Interviewer: How does a small, soluble protein cover a patch of leucines and aromatic rings that also has charged groups to satisfy? The target is adenosylhomocysteinase from Saccharopolyspora shandongensis, and the design is a 65-residue minibinder.

Target: MDHHDTVTVPDSGGVADEMAWIQRNSPLLDSYVRGLVGDGSFQGLRVAVALHIDPKTGFLATVLQDAGAEVVVGGSNPRTTRDDVVAHLRERGIETVGRRGEPVEDWRAGLLSIGDSEPDLVLDDDVELVVLMAEHQPEKLARVRSTPSNRTADTA

Starting binder: SSSEESEKIAESLENILAYLKANGSNEADVEIFYKLAELQYQFGKISEEDFEEAKELIEEFEESQ

The two are predicted to dock like this:
Amino acid sequence: MDHHDTVTVPDSGGVADEMAWIQRNSPLLDSYVRGLVGDGSFQGLRVAVALHIDPKTGFLATVLQDAGAEVVVGGSNPRTTRDDVVAHLRERGIETVGRRGEPVEDWRAGLLSIGDSEPDLVLDDDVELVVLMAEHQPEKLARVRSTPSNRTADTA
Amino acid sequence: SSSEESEKIAESLENILAYLKANGSNEADVEIFYKLAELQYQFGKISEEDFEEAKELIEEFEESQ
């Protein structure tokens, strides 16, 4: 929805500018990202990203996609979700679930749908995805690649 | 070559932190870089030793803010 008589309605075009700004203002990060993309470092992997859905997360998801991953994105907190970022990621063909202020039940169902996708790798800072997977999808959580430091598997 | 890749990635983390300390911080850049490194650690591209070292550097940077 776009209200031509107001400047207060965000659109996904502003998200692209915010994300481009992130990369443009960090030459070392830009170089690292270009290396990952050029090498296809995540080719053939499904990566679940359960973070606050904001421009930083949007940029991260696009880097992973460009590096060859199949990316699925969900919000770690529906109160912080930016719907313009959700729209932008969907336009790029990145599976993204959630909306700002969604009911807890919808939020949990979205995270479980991400777990059902059988991710190979998981980013889950607030541990909500991992807790739900441990409770409802323990066999799929067991597939997630993890190292002995065990940041994702035992926090339930 | 896996060990060589891991060492190169850890050096990149150190270089970014040094740059941020010298030129001012951008919290988004450090967080994004750390998330990408964390995924590579899960995938086995970074050794546990190199990732723990990089993690300590990031924690020291965040504490200095």

Designer: Every structure and outcome here is computed, with no experimental confirmation. The binder's second helix makes most of the contacts, with help from the first.

Interviewer: Is alanine in place of the binder's Leu36, with histidine in place of Phe43, an upgrade?

Designer: No, a large predicted downgrade. On the second helix, Leu36 rests against the target's Tyr32, Leu36 and Leu60, while Phe43 covers target Leu45, Leu121 and Arg145. The variant has no reliable placement, perhaps because both substitutions remove nonpolar surface.

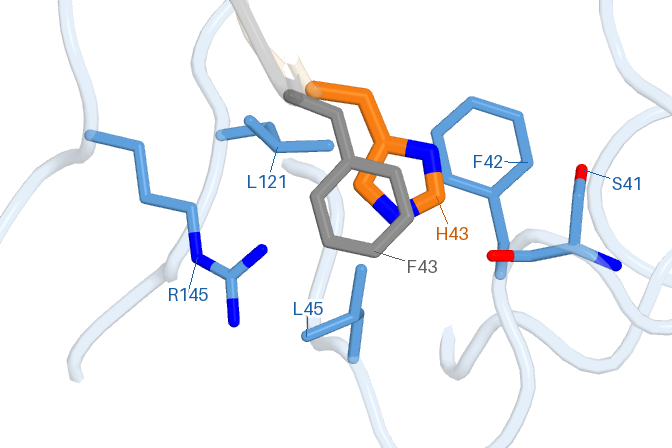
Histidine in place of Phe43, with the old side chain gray, the new one orange and target residues, including Leu45, Leu121 and Arg145, blue. Dashes in these pictures mark polar contacts in a single prediction; some don't hold up in repeat predictions, and the text doesn't count them.

Interviewer: Consider aspartate in place of Leu36, phenylalanine in place of Gln42 and asparagine in place of Glu52. Does that raise, lower or preserve binding?

Designer: It sharply lowers predicted binding, leaving the pose uncertain. Gln42 originally hydrogen-bonds to the backbone of target Val122, which phenylalanine's ring cannot do, and aspartate would bring charge among leucines. Glu52, on the third helix, has no lasting contact.

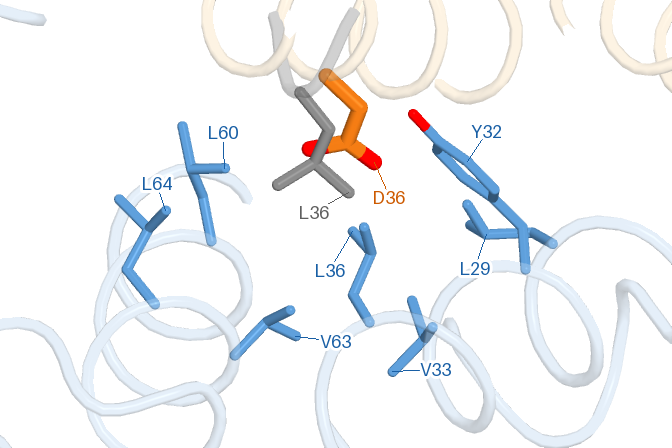
Aspartate in place of Leu36, overlaid on the earlier pose beside target Tyr32, Leu36 and Leu60.

Interviewer: Do leucine in place of Ile9, phenylalanine in place of Asp29 and glutamate in place of Leu39 represent an improvement?

Designer: No, a major predicted regression, without a dependable pose. Leu39 nestles among target Phe42, Val47, Leu64, Leu121 and Leu123, where burying charge is probably costly. Phenylalanine also forfeits Asp29's hydrogen bond to target Ser26. Ile9 only grazes target Tyr32.

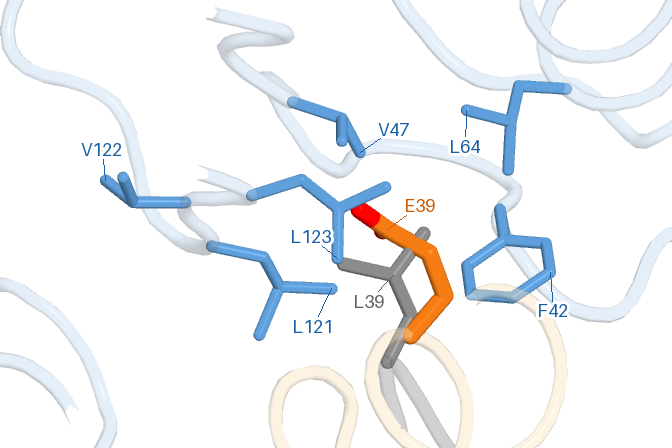
Glutamate in place of Leu39, overlaid on the earlier pose beside target Phe42, Val47 and Leu121.

Interviewer: What is your best estimate for methionine in place of Leu36 and tyrosine in place of Gln42?

Designer: Binding weakens greatly, by this estimate. Methionine is still nonpolar, so leucine's branched shape may matter, or the cost may lie in losing Gln42's backbone bond. No trustworthy pose emerges to distinguish these.

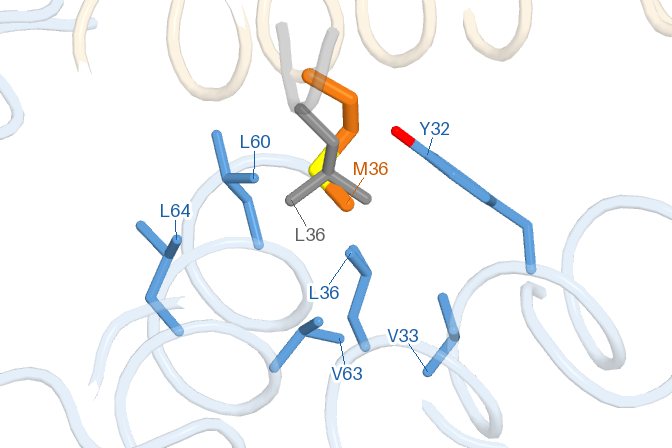
Methionine in place of Leu36, overlaid on the earlier pose beside target Tyr32, Leu60 and Val63.

Interviewer: Estimate whether phenylalanine in place of Ile16, with tyrosine in place of Gln40, improves, impairs or maintains binding.

Designer: It likely impairs it severely. Ile16, on the first helix, leans on target Leu28, and Gln40 hydrogen-bonds to target Tyr32. Bulky rings might crowd either spot, though the variant's placement is unresolved.

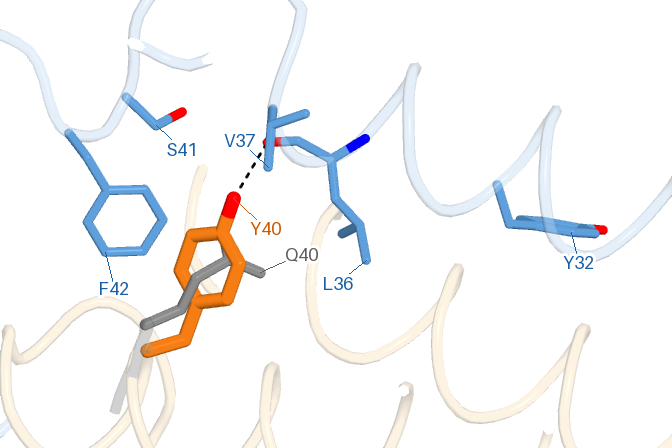
Tyrosine in place of Gln40, with target Tyr32, Leu36 and Phe42.

Interviewer: What is the expected outcome of tyrosine in place of Leu36 and glutamate in place of Ala37?

Designer: Probably much diminished binding, with no settled pose. Ala37 only brushes target Tyr32. Tyrosine may be too large and polar for leucine's niche, but the added charge could also contribute.

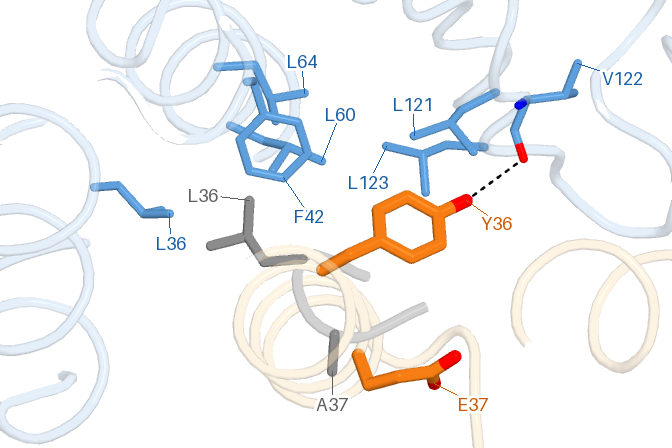
Tyrosine in place of Leu36 and glutamate in place of Ala37, with target Leu36, Leu60 and Leu64.

Interviewer: Are methionine in place of Lys35, tyrosine in place of Gln42 and aspartate in place of Phe51 an upgrade?

Designer: No, a steep predicted downgrade, with the pose in doubt. Lys35 lies along target Leu51, Leu60 and Leu123 and forms a salt bridge with target Asp125. Methionine cannot supply that charge. Losing Gln42's bond may hurt too, and Phe51, without steady target contact, might support the binder's fold.

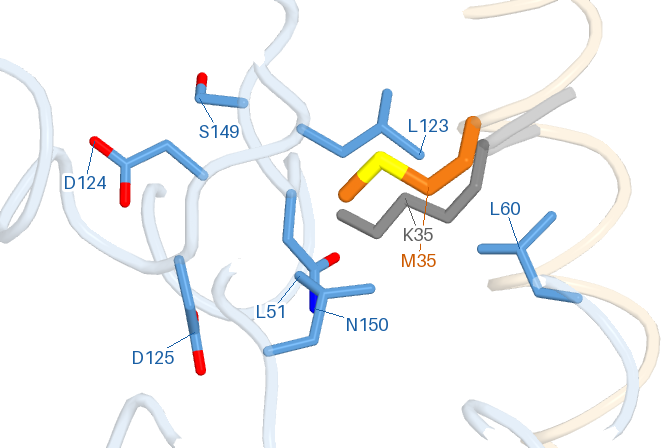
Methionine in place of Lys35, with target Leu51, Leu123 and Asp125.

Interviewer: Consider lysine in place of both Ile9 and Glu38, and phenylalanine in place of Leu39. Is binding raised, lowered or preserved?

Designer: Greatly lowered, in the prediction, and no clear pose remains. Phenylalanine may overfill Leu39's pocket. The charge reversal at Glu38, which touches target Leu123, and the new charge on the first helix are also possible causes.

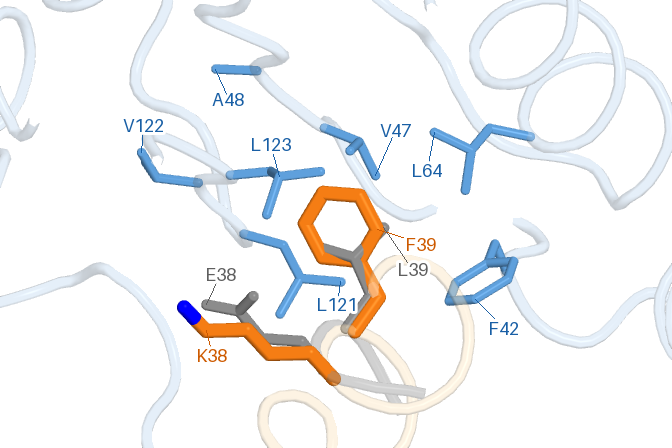
Phenylalanine in place of Leu39 and lysine in place of Glu38, with target Phe42, Val47 and Leu123.

Interviewer: Does glutamate in place of Asp29, with asparagine in place of Leu39, represent an improvement?

Designer: No, a large predicted regression, lacking a reliable pose. Glutamate keeps the charge near target Ser26, whereas asparagine would put an amide in a hydrocarbon pocket, plausibly the greater disturbance.

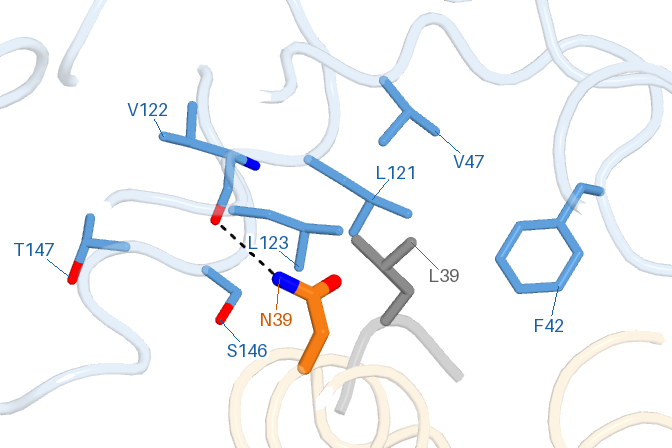
Asparagine in place of Leu39, with target Phe42, Val47 and Leu121.

Interviewer: Could you estimate the effect of glutamine in place of Ala37, serine in place of Glu38 and isoleucine in place of Leu39?

Designer: Binding weakens drastically, by this estimate, and placement is uncertain. Isoleucine branches closer to the backbone than leucine and may fit the pocket poorly. Serine could also destabilize the helix, so the cause stays open.

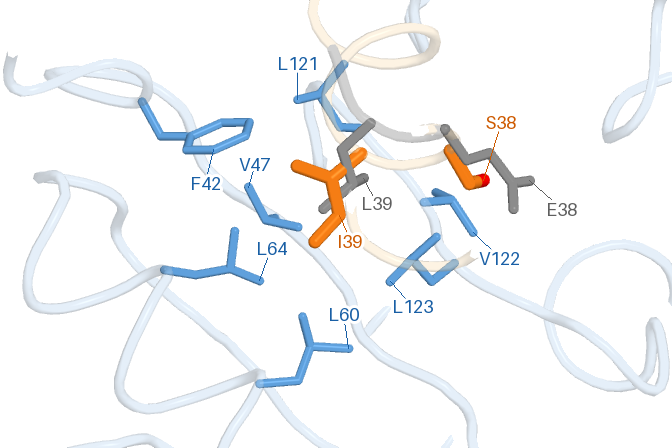
Isoleucine in place of Leu39 and serine in place of Glu38, overlaid on the earlier pose beside target Phe42, Leu64 and Leu123.

Interviewer: Estimate how binding responds to aspartate in place of Tyr19, glutamate in place of Asp29 and methionine in place of Glu38.

Designer: It likely improves, making this the best design so far, and all three substitutions carry forward. The longer Glu29 trades the hydrogen bond to target Ser26 for bonds to the backbone of target Leu28 and Leu29, where a helix begins and a carboxylate is well suited. Met38 keeps the contact with target Leu123, Asp19 largely withdraws from target Leu28, and binder Asn26 now meets target Asn25. The backbone bonds may explain the gain, but no variant isolates them.

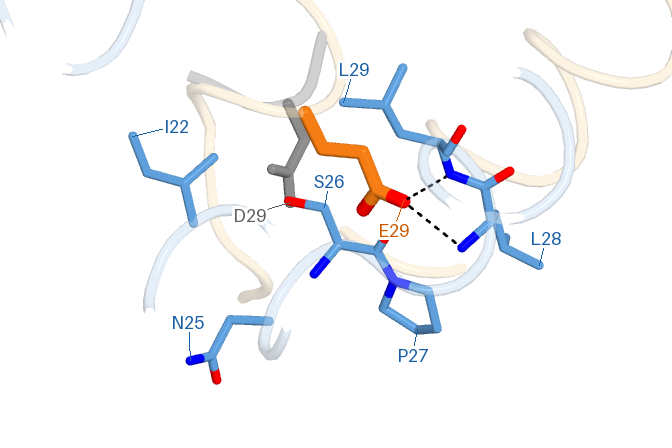
Glutamate in place of Asp29, with target Ser26, Leu28 and Leu29.

Interviewer: What do you expect from valine in place of Ile32 and histidine in place of Leu36?

Designer: Probably far weaker binding than the best design so far. Valine retains target Leu29, Lys56 and Phe59, and histidine keeps leucine's neighbours while adding target Leu64. Touching is apparently not enough, perhaps because a polar ring is costly to bury. Binder Asn26 also loses its contact, and binder Glu5 approaches the like-charged target Asp39.

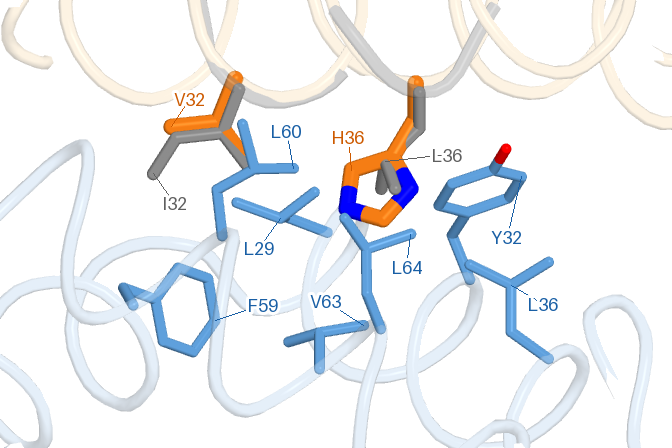
Histidine in place of Leu36 and valine in place of Ile32, with target Tyr32, Phe59 and Leu60.

Interviewer: Is phenylalanine in place of Ile16, with histidine in place of Leu36, an upgrade?

Designer: No, a severe predicted downgrade, with no credible pose. Histidine again brings polarity toward target Leu60 and Val63, and phenylalanine may fit target Leu28 less well than isoleucine does.

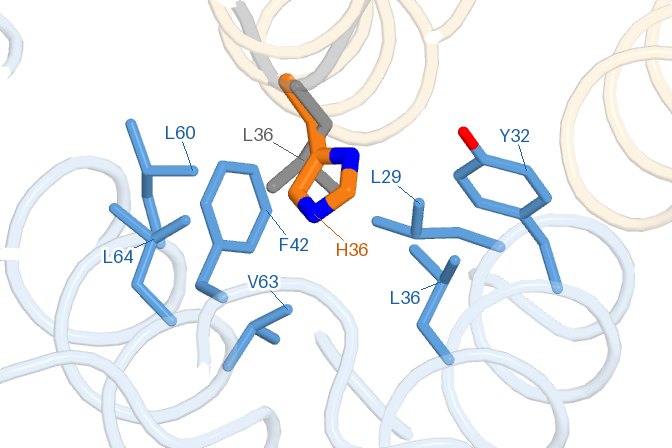
Histidine in place of Leu36, with target Tyr32, Leu60 and Val63.

Interviewer: Consider aspartate in place of Asn15, leucine in place of Gln40 and alanine in place of Phe43. What happens to binding?

Designer: It is predicted to fall. Alanine meets target Phe42 but abandons target Leu45, Leu121 and Arg145, while leucine loses the hydrogen bond to target Tyr32. Either loss could matter. Position 15 gives up a faint contact, and the binder shifts, moving its Ile16 from target Leu28 to Tyr32.

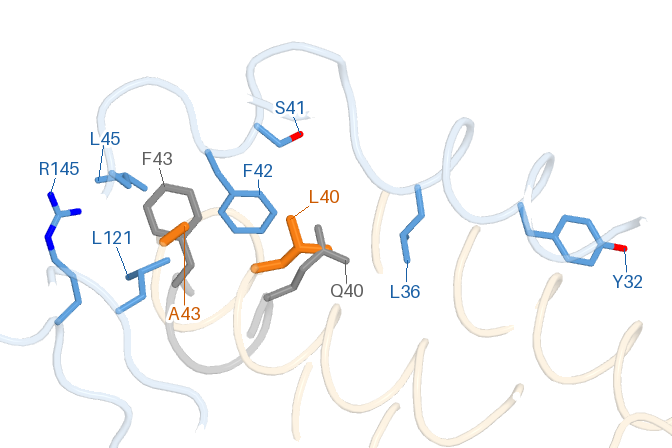
Alanine in place of Phe43 and leucine in place of Gln40, with target Tyr32, Phe42 and Leu45.

Interviewer: Do glutamine in place of Ser12 and phenylalanine in place of Tyr41 represent an improvement?

Designer: Yes, a predicted improvement, and both join the best design so far. Gln12 newly skims target Tyr32, while Phe41 loses tyrosine's hydrogen bond and packing with target Thr147. These contacts do not explain the gain.

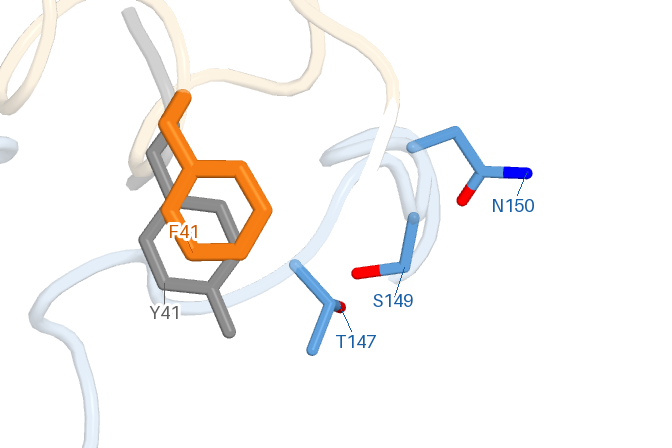
Phenylalanine in place of Tyr41, with target Thr147, Ser149 and Asn150.

Interviewer: What is your best estimate for tyrosine in place of Phe33 and leucine in place of Gln40?

Designer: Binding weakens greatly, by this estimate. The ring at 33 keeps target Leu29 but leaves target Tyr32, which leucine touches but cannot hydrogen-bond to. Binder Leu36 also loses target Val63 and Leu64, suggesting that the disturbance spreads to neighbouring packing.

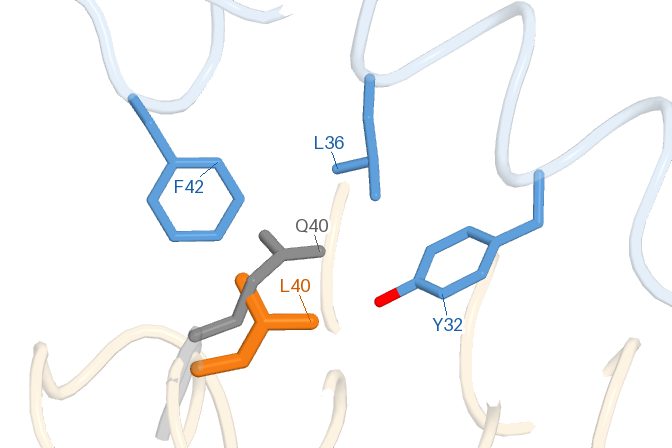
Leucine in place of Gln40, with target Tyr32, Leu36 and Phe42.

Interviewer: Which design is best overall?

Designer: The one carrying Gln12, Asp19, Glu29, Met38 and Phe41. Its modelled interface is confident, and its predicted binding is far better than the starting design's.

Final binder: SSSEESEKIAEQLENILADLKANGSNEAEVEIFYKLAMLQFQFGKISEEDFEEAKELIEEFEESQ

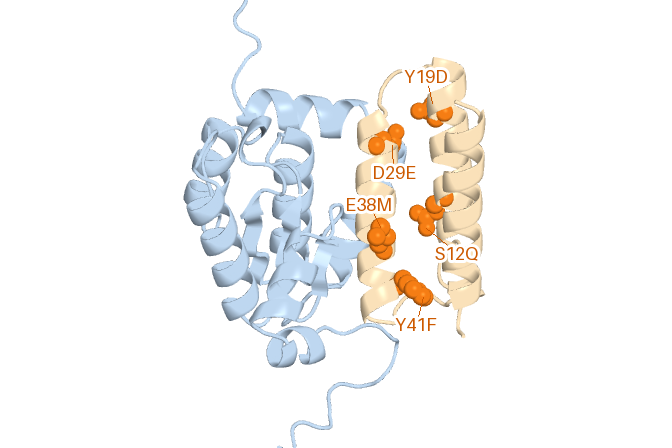
The final complex, with the target pale blue, the binder pale orange and side chains differing from the start as orange spheres.

Interviewer: What does this target want from a binder?

Designer: The predictions favor a nonpolar helical face of Ile32, Phe33, Leu36, Leu39 and Phe43, supported by Ile9 and Ile16. Around it they favor polar side chains with specific partners: Glu29 and Gln42 for the target's backbone, Gln40 for target Tyr32, and Glu31 and Lys35 for target Lys56 and Asp125, respectively.

They disfavor variants that alter the shape or polarity of binder Leu36 or Leu39, replace Phe43, or swap Gln40 or Gln42 for rings or hydrocarbons. Because the substitutions come in combinations, each position's individual role remains an inference.